How can a protein grip a surface on which greasy side chains sit among charged ones? The target, a toxin from an Oceanospirillales bacterium, poses this problem at a site where helices meet a short strand. Covering hydrocarbon is generally favorable, but polar groups that lose their water need new partners.

Target sequence: MPSFKPIRIADPATRDLQAIAEYTASEWGVKQKESYLNLIKQSFKSLSRSGNIGKKRDEIASELYSYSVKKHVVFFRETKKEFLIIRVLHTRMDMEKQF

The binder, a nanobody, starts as: QVQLVESGGGSVQAGGSLRLSCAASGNTRRIFSMGWFRQAPGKEREGVAALYKILGMTYYADSVKGRFTVSLDNAKNTVYLQMNSLKPEDTALYYCAAVNSGYGSSILSPSSYKYWGQGTQVTVSA

All structures and binding outcomes here are computed, and none has been measured. Numbering runs sequentially along each chain rather than by an antibody scheme. Mutations fall in the nanobody's binding loops, CDR1, CDR2 and CDR3. Each mutant is made from, and compared with, the reference, meaning the best design so far.

What happens on changing isoleucine 54 to leucine and tyrosine 59 to tryptophan? In CDR2, Ile54 rests against target Leu17 and Gln18, while Tyr59 hydrogen-bonds to the backbone of target Ile7.

Prediction: The mutant scores about level with the reference, which stays. Leu54 meets target Leu17, Ala21 and Leu37, and Trp59 trades the hydrogen bond for packing on Ile7. Gains and losses may cancel.

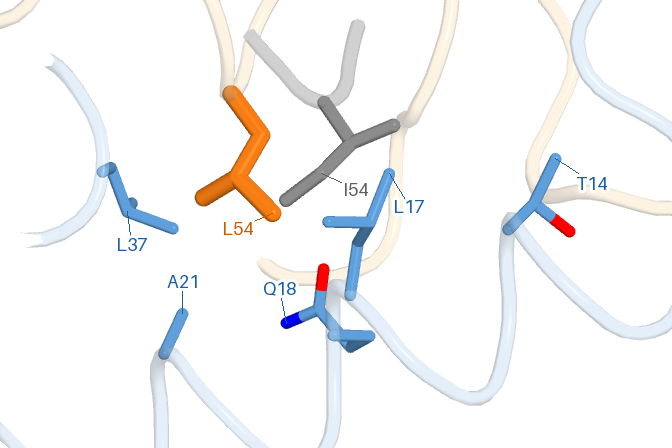
Isoleucine 54 to leucine near target Leu17, Gln18, Ala21 and Leu37, with the old side chain gray, the new orange and the target blue. Only one of the repeated predictions is pictured each time, with dashes for its possible hydrogen bonds; only those that persist from model to model count as bonds in the text.

What of phenylalanine 32 to lysine with methionine 57 to phenylalanine? Phe32 in CDR1 touches target Thr14, and Met57 in CDR2 lies against target Ile7, Lys41 and Phe44.

Prediction: This mutant is predicted to bind far more tightly and becomes the reference. Lys32 keeps the Thr14 contact, forms a salt bridge with target Asp11 and hydrogen-bonds to the backbone of target Ile9. Phe57 adds target Lys45 to methionine's contacts, and the binder's Gly102 backbone now bonds to Asp11. Charge pairing and broader packing could both contribute.

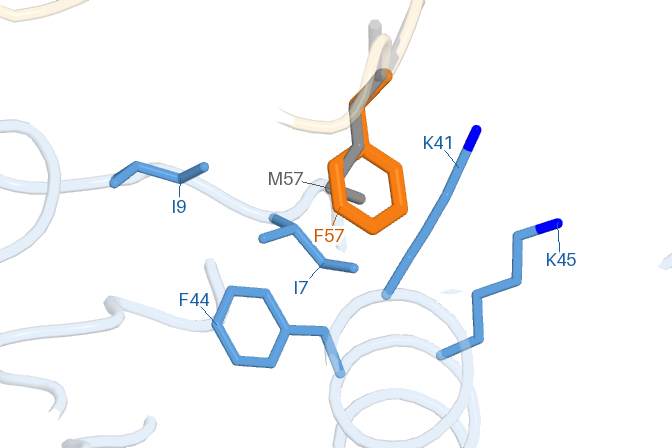
Methionine 57 to phenylalanine among target Ile7, Lys41, Phe44 and Lys45.

How does CDR3 respond to glycine 102 to isoleucine and serine 105 to alanine? Gly102 bonds through its backbone to target Asp11, whereas Ser105 only grazes target Arg8 and Glu82.

Prediction: The pair is expected to enhance affinity, and both mutations are carried forward. Ile102 keeps the backbone bond, and Ala105 makes no lasting contact. The contacts leave the gain unexplained.

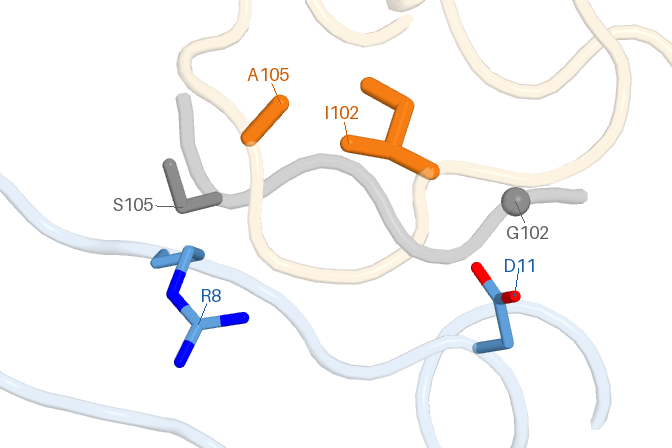
Glycine 102 to isoleucine and serine 105 to alanine, with target Arg8 and Asp11.

What follows from leucine 55 to histidine and serine 101 to glutamate? Leu55 in CDR2 nestles among target Leu17, Leu37, Lys41 and Phe44, its backbone bonding to Lys41. Ser101 in CDR3 hydrogen-bonds to target Asp11.

Prediction: The mutant scores far below the reference, and no reliable pose emerges. Histidine brings polarity into a greasy patch, and glutamate may repel Asp11, so either could be responsible.

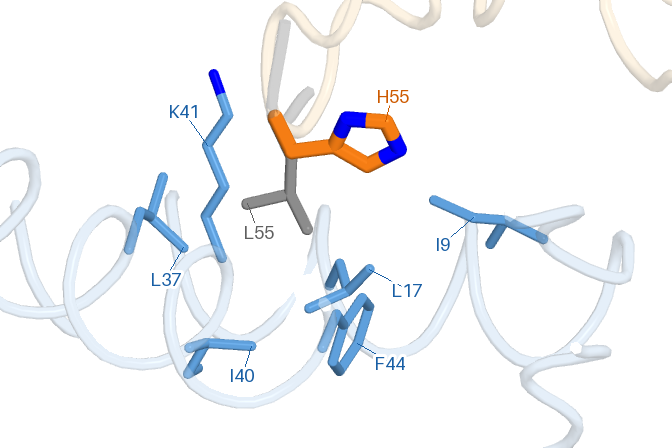
Leucine 55 to histidine, overlaid on the reference pose near target Leu17, Leu37 and Phe44.

How do tyrosine 52 to tryptophan and glycine 104 to alanine fare? Tyr52 in CDR2 lies along target Arg8 and Ile9 and hydrogen-bonds to the Ile9 backbone. Gly104 in CDR3 brushes Arg8.

Prediction: They underperform greatly in silico, leaving the binder's placement uncertain. Tryptophan is bulkier and lacks tyrosine's hydroxyl, though alanine might also restrict the loop.

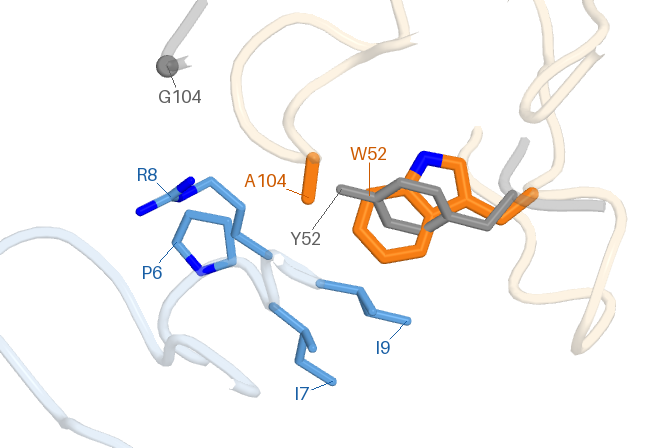
Tyrosine 52 to tryptophan and glycine 104 to alanine beside target Pro6 through Ile9.

What does phenylalanine 57 to isoleucine do alone? The ring contacts target Ile7, Lys41, Phe44 and Lys45.

Prediction: It is predicted to weaken binding sharply. Ile57 retains only Lys41. Elsewhere, binder Tyr59 gains contact with target Pro6, but Ile102 loses its bond to target Asp11. Hydrophobicity alone seems insufficient without the reach to span this patch.

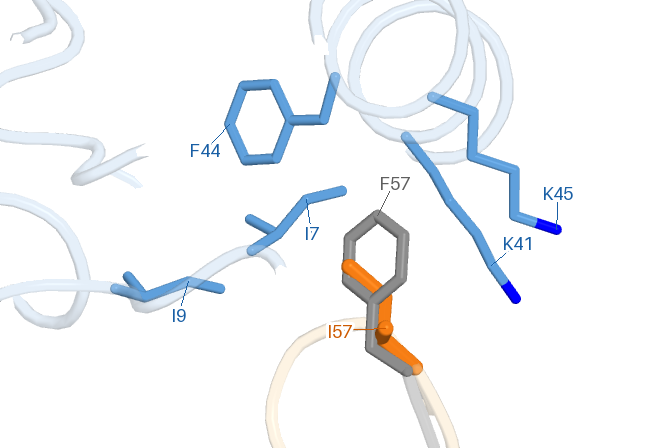
Phenylalanine 57 to isoleucine, with target Ile7, Lys41, Phe44 and Lys45.

And lysine 32 to serine? Lys32 engages the target's Asp11, Thr14 and Ile9 backbone.

Prediction: Expected affinity falls steeply. Ser32 scarcely reaches Thr14, and both the salt bridge and the hydrogen bond disappear. This single mutation suggests that lysine's length and positive charge matter.

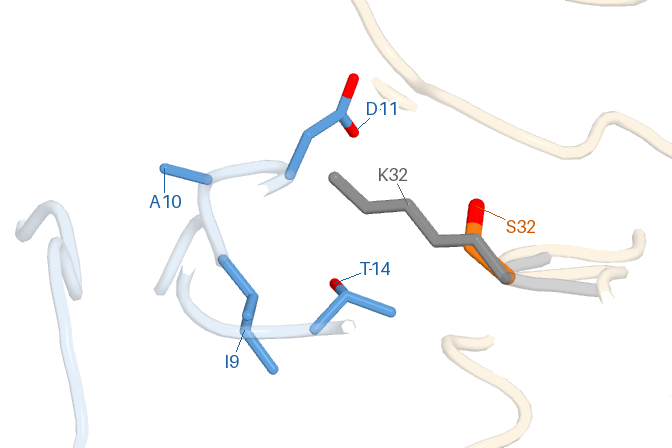
Lysine 32 to serine beside target Ile9, Asp11 and Thr14.

What comes of arginine 29 to tyrosine with tyrosine 52 to phenylalanine? Arg29 in CDR1 skims target Gln18 and Glu22, while Tyr52 packs against the target strand and bonds to its backbone.

Prediction: The mutant scores far below the reference, with no dependable pose. Losing the hydroxyl that bonds to target Ile9 is a plausible cause, but the mutation at 29 cannot be excluded.

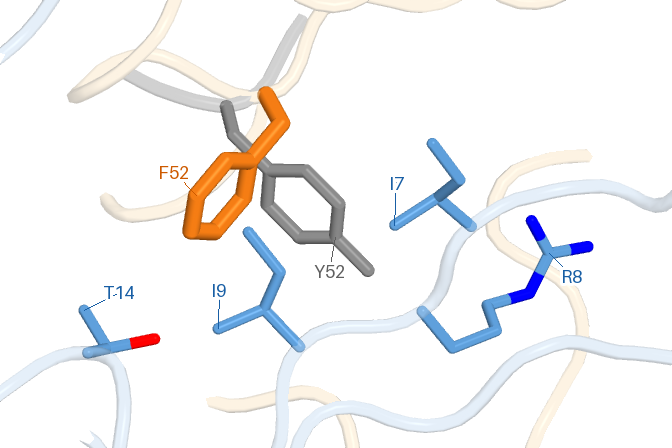
Tyrosine 52 to phenylalanine near target Arg8 and Ile9.

What about arginine 30 to glycine and leucine 55 to serine? Arg30 in CDR1 lies against target Arg15 despite their like charges, and Leu55 occupies the hydrophobic patch on the target's helices.

Prediction: Much weaker binding is predicted, and the complex cannot be modelled with confidence. Any relief of repulsion is probably outweighed by lost leucine packing or a looser CDR1.

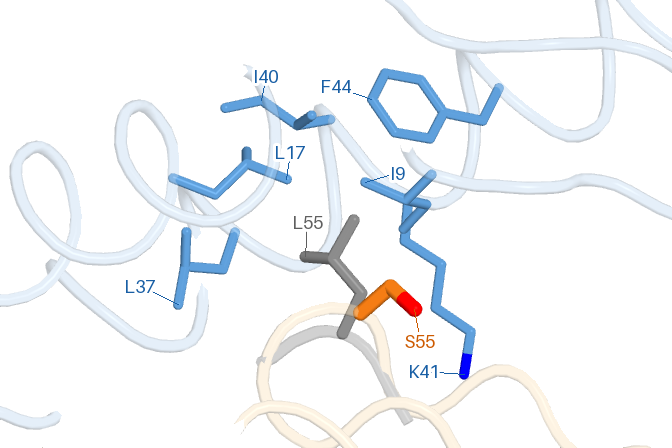
Leucine 55 to serine, overlaid on the reference pose near target Leu17, Leu37 and Phe44.

How does CDR2 take isoleucine 54 to valine and leucine 55 to glutamate? Both original residues touch target Leu17, with Leu55 also reaching target Leu37, Lys41 and Phe44.

Prediction: The pair is expected to reduce affinity greatly. No trustworthy pose results. Burying a carboxylate among hydrocarbons is likely costly even with Lys41 nearby, and the smaller valine may add to the loss.

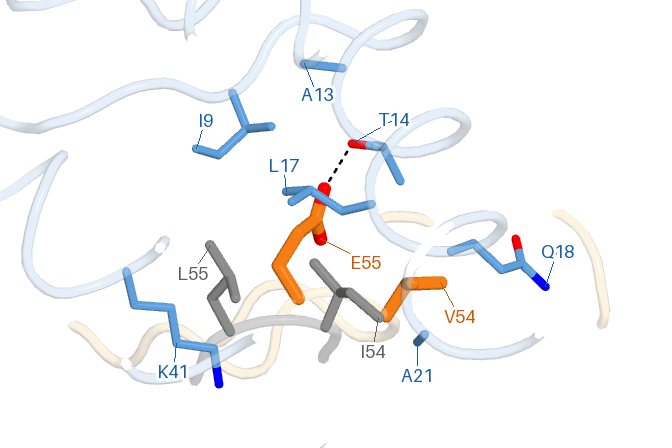
Leucine 55 to glutamate and isoleucine 54 to valine, with target Leu17, Gln18 and Lys41.

What results from phenylalanine 57 to tryptophan and glycine 104 to aspartate? Phe57 spans target Ile7, Lys41, Phe44 and Lys45, while Gly104 hardly meets target Arg8.

Prediction: In silico, the mutant underperforms by a wide margin. The binder adopts a different pose, with Trp57 on target Leu37, Lys41 and Phe44, and Asp104 bonded backbone to backbone with target Ile7. The larger ring may not fit the old arrangement, although either mutation could drive the shift.

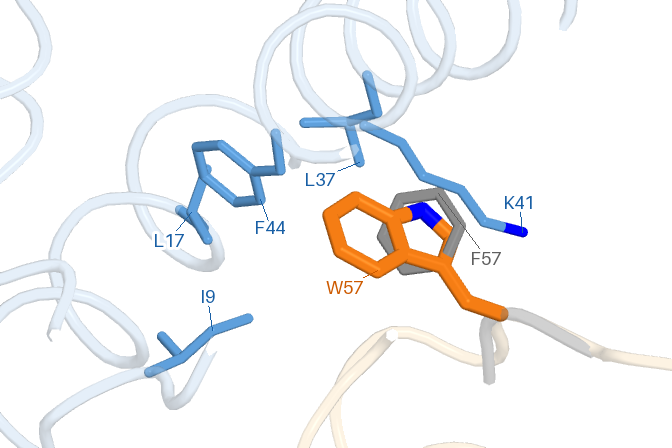
Phenylalanine 57 to tryptophan near target Leu37, Lys41 and Phe44, with the old binder overlaid on the new pose.

Where do lysine 32 to phenylalanine and serine 101 to asparagine lead? Both original side chains engage target Asp11, by salt bridge and hydrogen bond respectively.

Prediction: They are predicted to weaken binding greatly. Phe32 touches only target Thr14, and Asn101 makes just glancing contact with target Asp11 and Arg15. Stripping the aspartate of these partners is the likely cost.

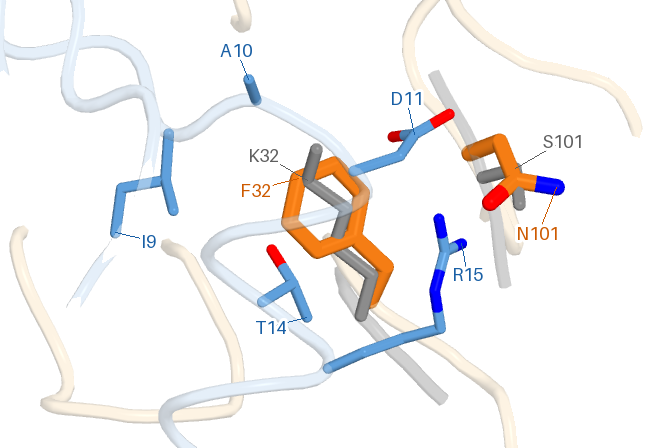
Lysine 32 to phenylalanine and serine 101 to asparagine around target Asp11, Thr14 and Arg15.

What is the effect of arginine 30 to lysine with leucine 55 to glycine? Arg30 adjoins target Arg15, and Leu55 sits among target Leu17, Leu37, Lys41 and Phe44.

Prediction: This mutant scores far below the reference and finds no convincing pose. Lysine preserves the charge at 30, so suspicion falls mainly on removing the leucine side chain.

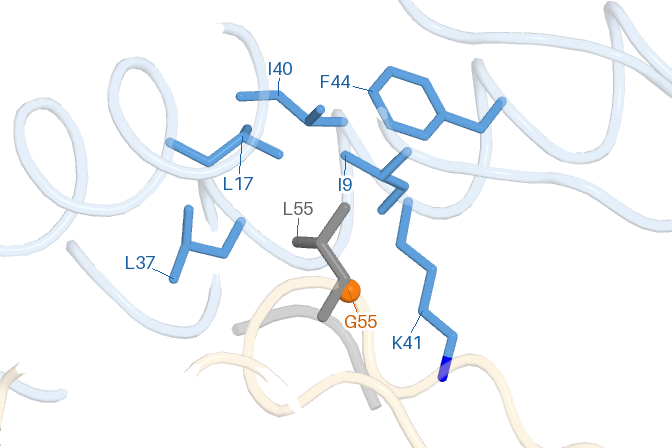
Leucine 55 to glycine, overlaid on the reference pose near target Leu17, Leu37 and Phe44.

How do glycine 56 to phenylalanine and tyrosine 103 to glutamine compare? Gly56 in CDR2 lightly touches target Lys41, as Tyr103 in CDR3 does target Asp11.

Prediction: The mutant is predicted to bind more weakly. Both new residues remain at the fringe of the same partners, so the contacts offer no clear reason.

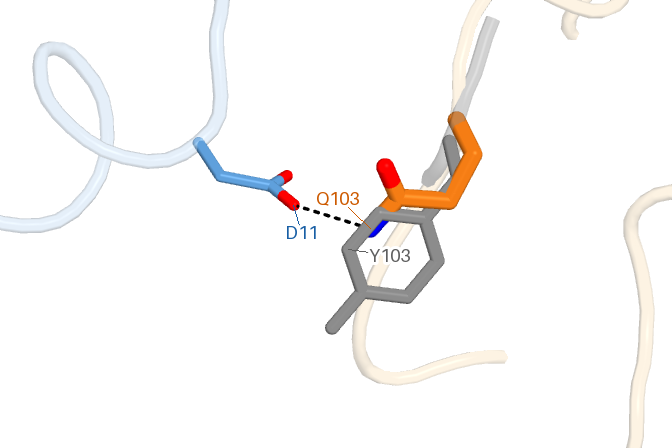
Tyrosine 103 to glutamine beside target Asp11.

What happens with leucine 55 to phenylalanine and glycine 104 to tyrosine? Leu55 packs into the target's hydrophobic patch, and Gly104 grazes target Arg8.

Prediction: A large drop in affinity is expected, and the pose is unresolved. Phenylalanine is still hydrophobic, so its shape may be the difficulty, or tyrosine may crowd CDR3.

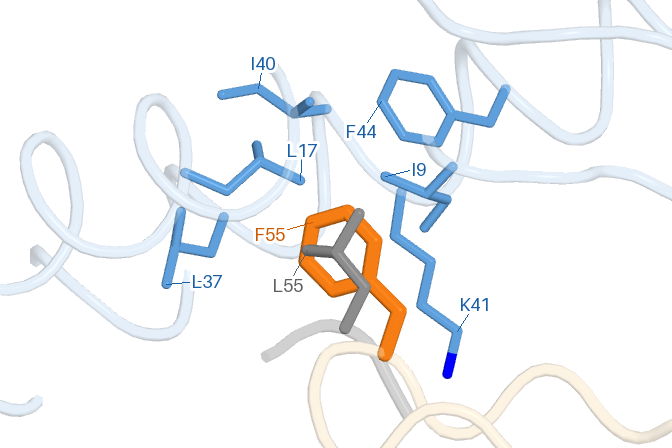
Leucine 55 to phenylalanine among target Leu17, Leu37, Lys41 and Phe44.

What does phenylalanine 57 to tyrosine change? It adds a hydroxyl to the ring lying on target Ile7, Lys41, Phe44 and Lys45.

Prediction: The mutant scores below the reference. Tyr57 nevertheless keeps those contacts, adds target Ile9 and hydrogen-bonds to the Lys41 backbone. Perhaps the new bond does not repay the cost of taking the hydroxyl out of water.

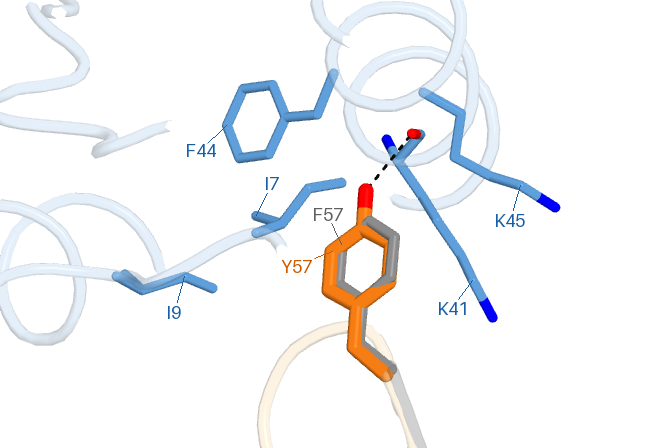
Phenylalanine 57 to tyrosine, with target Ile7, Ile9, Lys41, Phe44 and Lys45.

What about isoleucine 102 to leucine? Ile102 meets target Asp11 through a backbone hydrogen bond.

Prediction: The mutation is predicted to strengthen binding and joins the reference. Leu102 keeps that bond. The backbones of binder Arg30 and Tyr103 gain bonds to target Gln18 and Asp11 respectively, and binder Ile54 reaches target Leu37, while Tyr52 loses its packing on target Arg8. Moving the side chain's branch away from the backbone may let the loops settle differently.

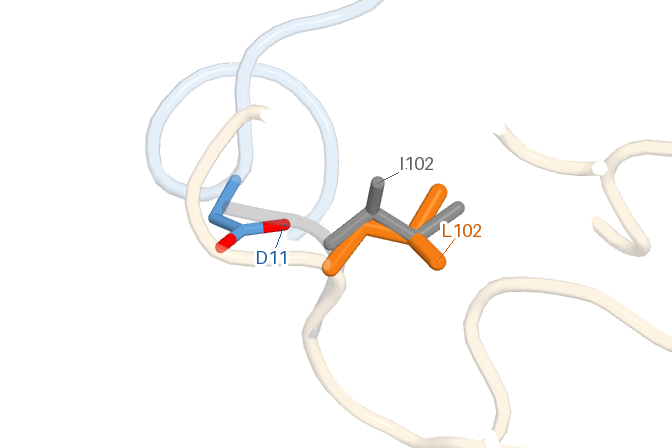
Isoleucine 102 to leucine beside target Asp11.

How do lysine 32 to phenylalanine and leucine 55 to tyrosine perform? Lys32 now bonds to target Ile9, Asp11 and Thr14, while Leu55 still occupies the hydrophobic patch.

Prediction: They underperform heavily in silico, yielding no credible pose. Phenylalanine cannot supply lysine's polar bonds, and tyrosine may be too large or too polar for leucine's place.

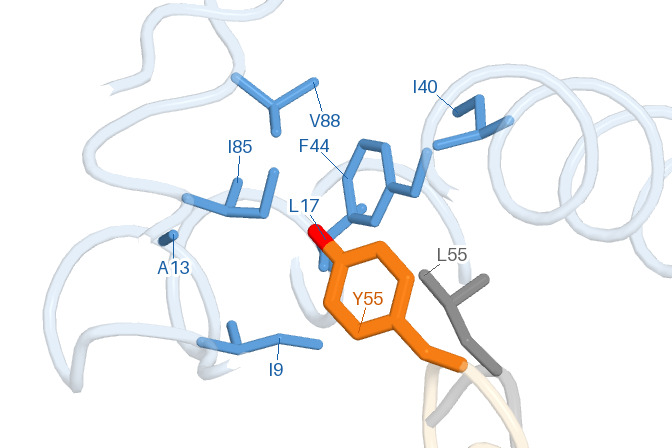
Leucine 55 to tyrosine, overlaid on the reference pose near target Ile9, Leu17, Ile40 and Phe44.

What follows from tyrosine 52 to methionine and tyrosine 59 to valine? The tyrosines rest on target Ile9 and Ile7 respectively, each hydrogen-bonding to its partner's backbone.

Prediction: The mutant is predicted to bind far more weakly, and its placement is uncertain. Neither replacement has a hydroxyl, which probably loosens the hold on the strand.

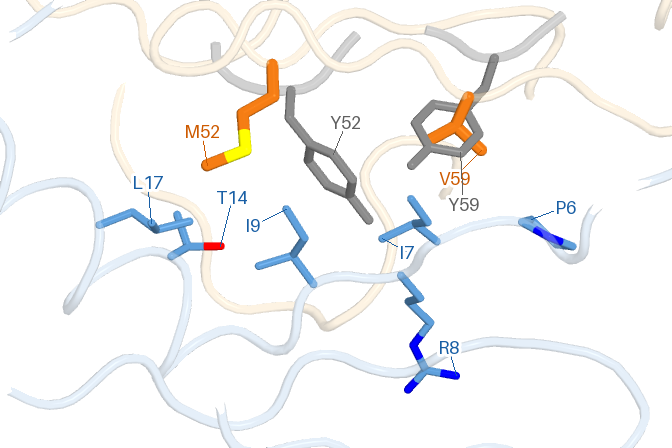
Tyrosine 52 to methionine and tyrosine 59 to valine along target Ile7, Arg8 and Ile9.

The best design overall is the reference that acquires Leu102: QVQLVESGGGSVQAGGSLRLSCAASGNTRRIKSMGWFRQAPGKEREGVAALYKILGFTYYADSVKGRFTVSLDNAKNTVYLQMNSLKPEDTALYYCAAVNSLYGASILSPSSYKYWGQGTQVTVSA

It carries phenylalanine 32 to lysine, methionine 57 to phenylalanine, glycine 102 to leucine (by way of isoleucine) and serine 105 to alanine. It scores far above the starting nanobody, and its interface is modelled with confidence.

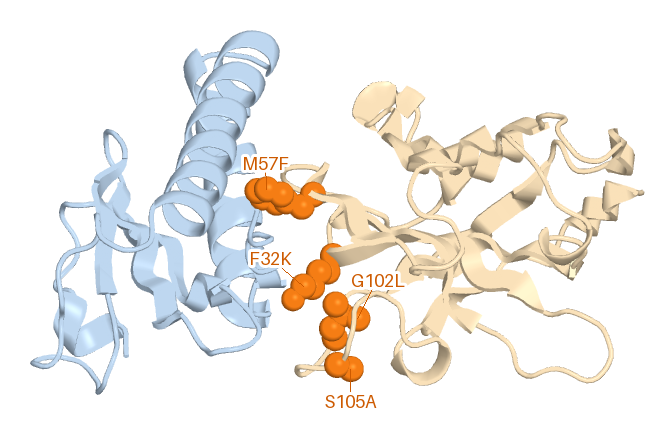
The final complex, with the target pale blue, the binder pale orange and side chains that differ from the start as orange spheres.

For this target, the predictions favor polar partners around its Asp11 and strand backbone, together with well-fitted hydrophobic groups against its helices. Single mutations give the clearest evidence. Binder position 32 favors long, positive lysine over serine. Position 57 favors phenylalanine over isoleucine or tyrosine. Position 102 favors leucine over isoleucine, apparently through indirect effects.

Paired mutations argue, less directly, for keeping Leu55 against target Leu17, Leu37, Lys41 and Phe44, Tyr52 on the target's Ile9 backbone, and Ser101 near target Asp11. Binder Ile54 and Tyr59 support the interface but tolerate a joint change to leucine and tryptophan. In the final model, CDR1 also contributes a salt bridge from Arg29 to target Glu22 and backbone bonds to target Gln18.

The predictions disfavor losing the lysine at 32 or the ring at 57. With the caution that paired mutations require, they also disfavor tiny, polar, charged or aromatic residues at 55, replacing Tyr52 and enlarging Gly104.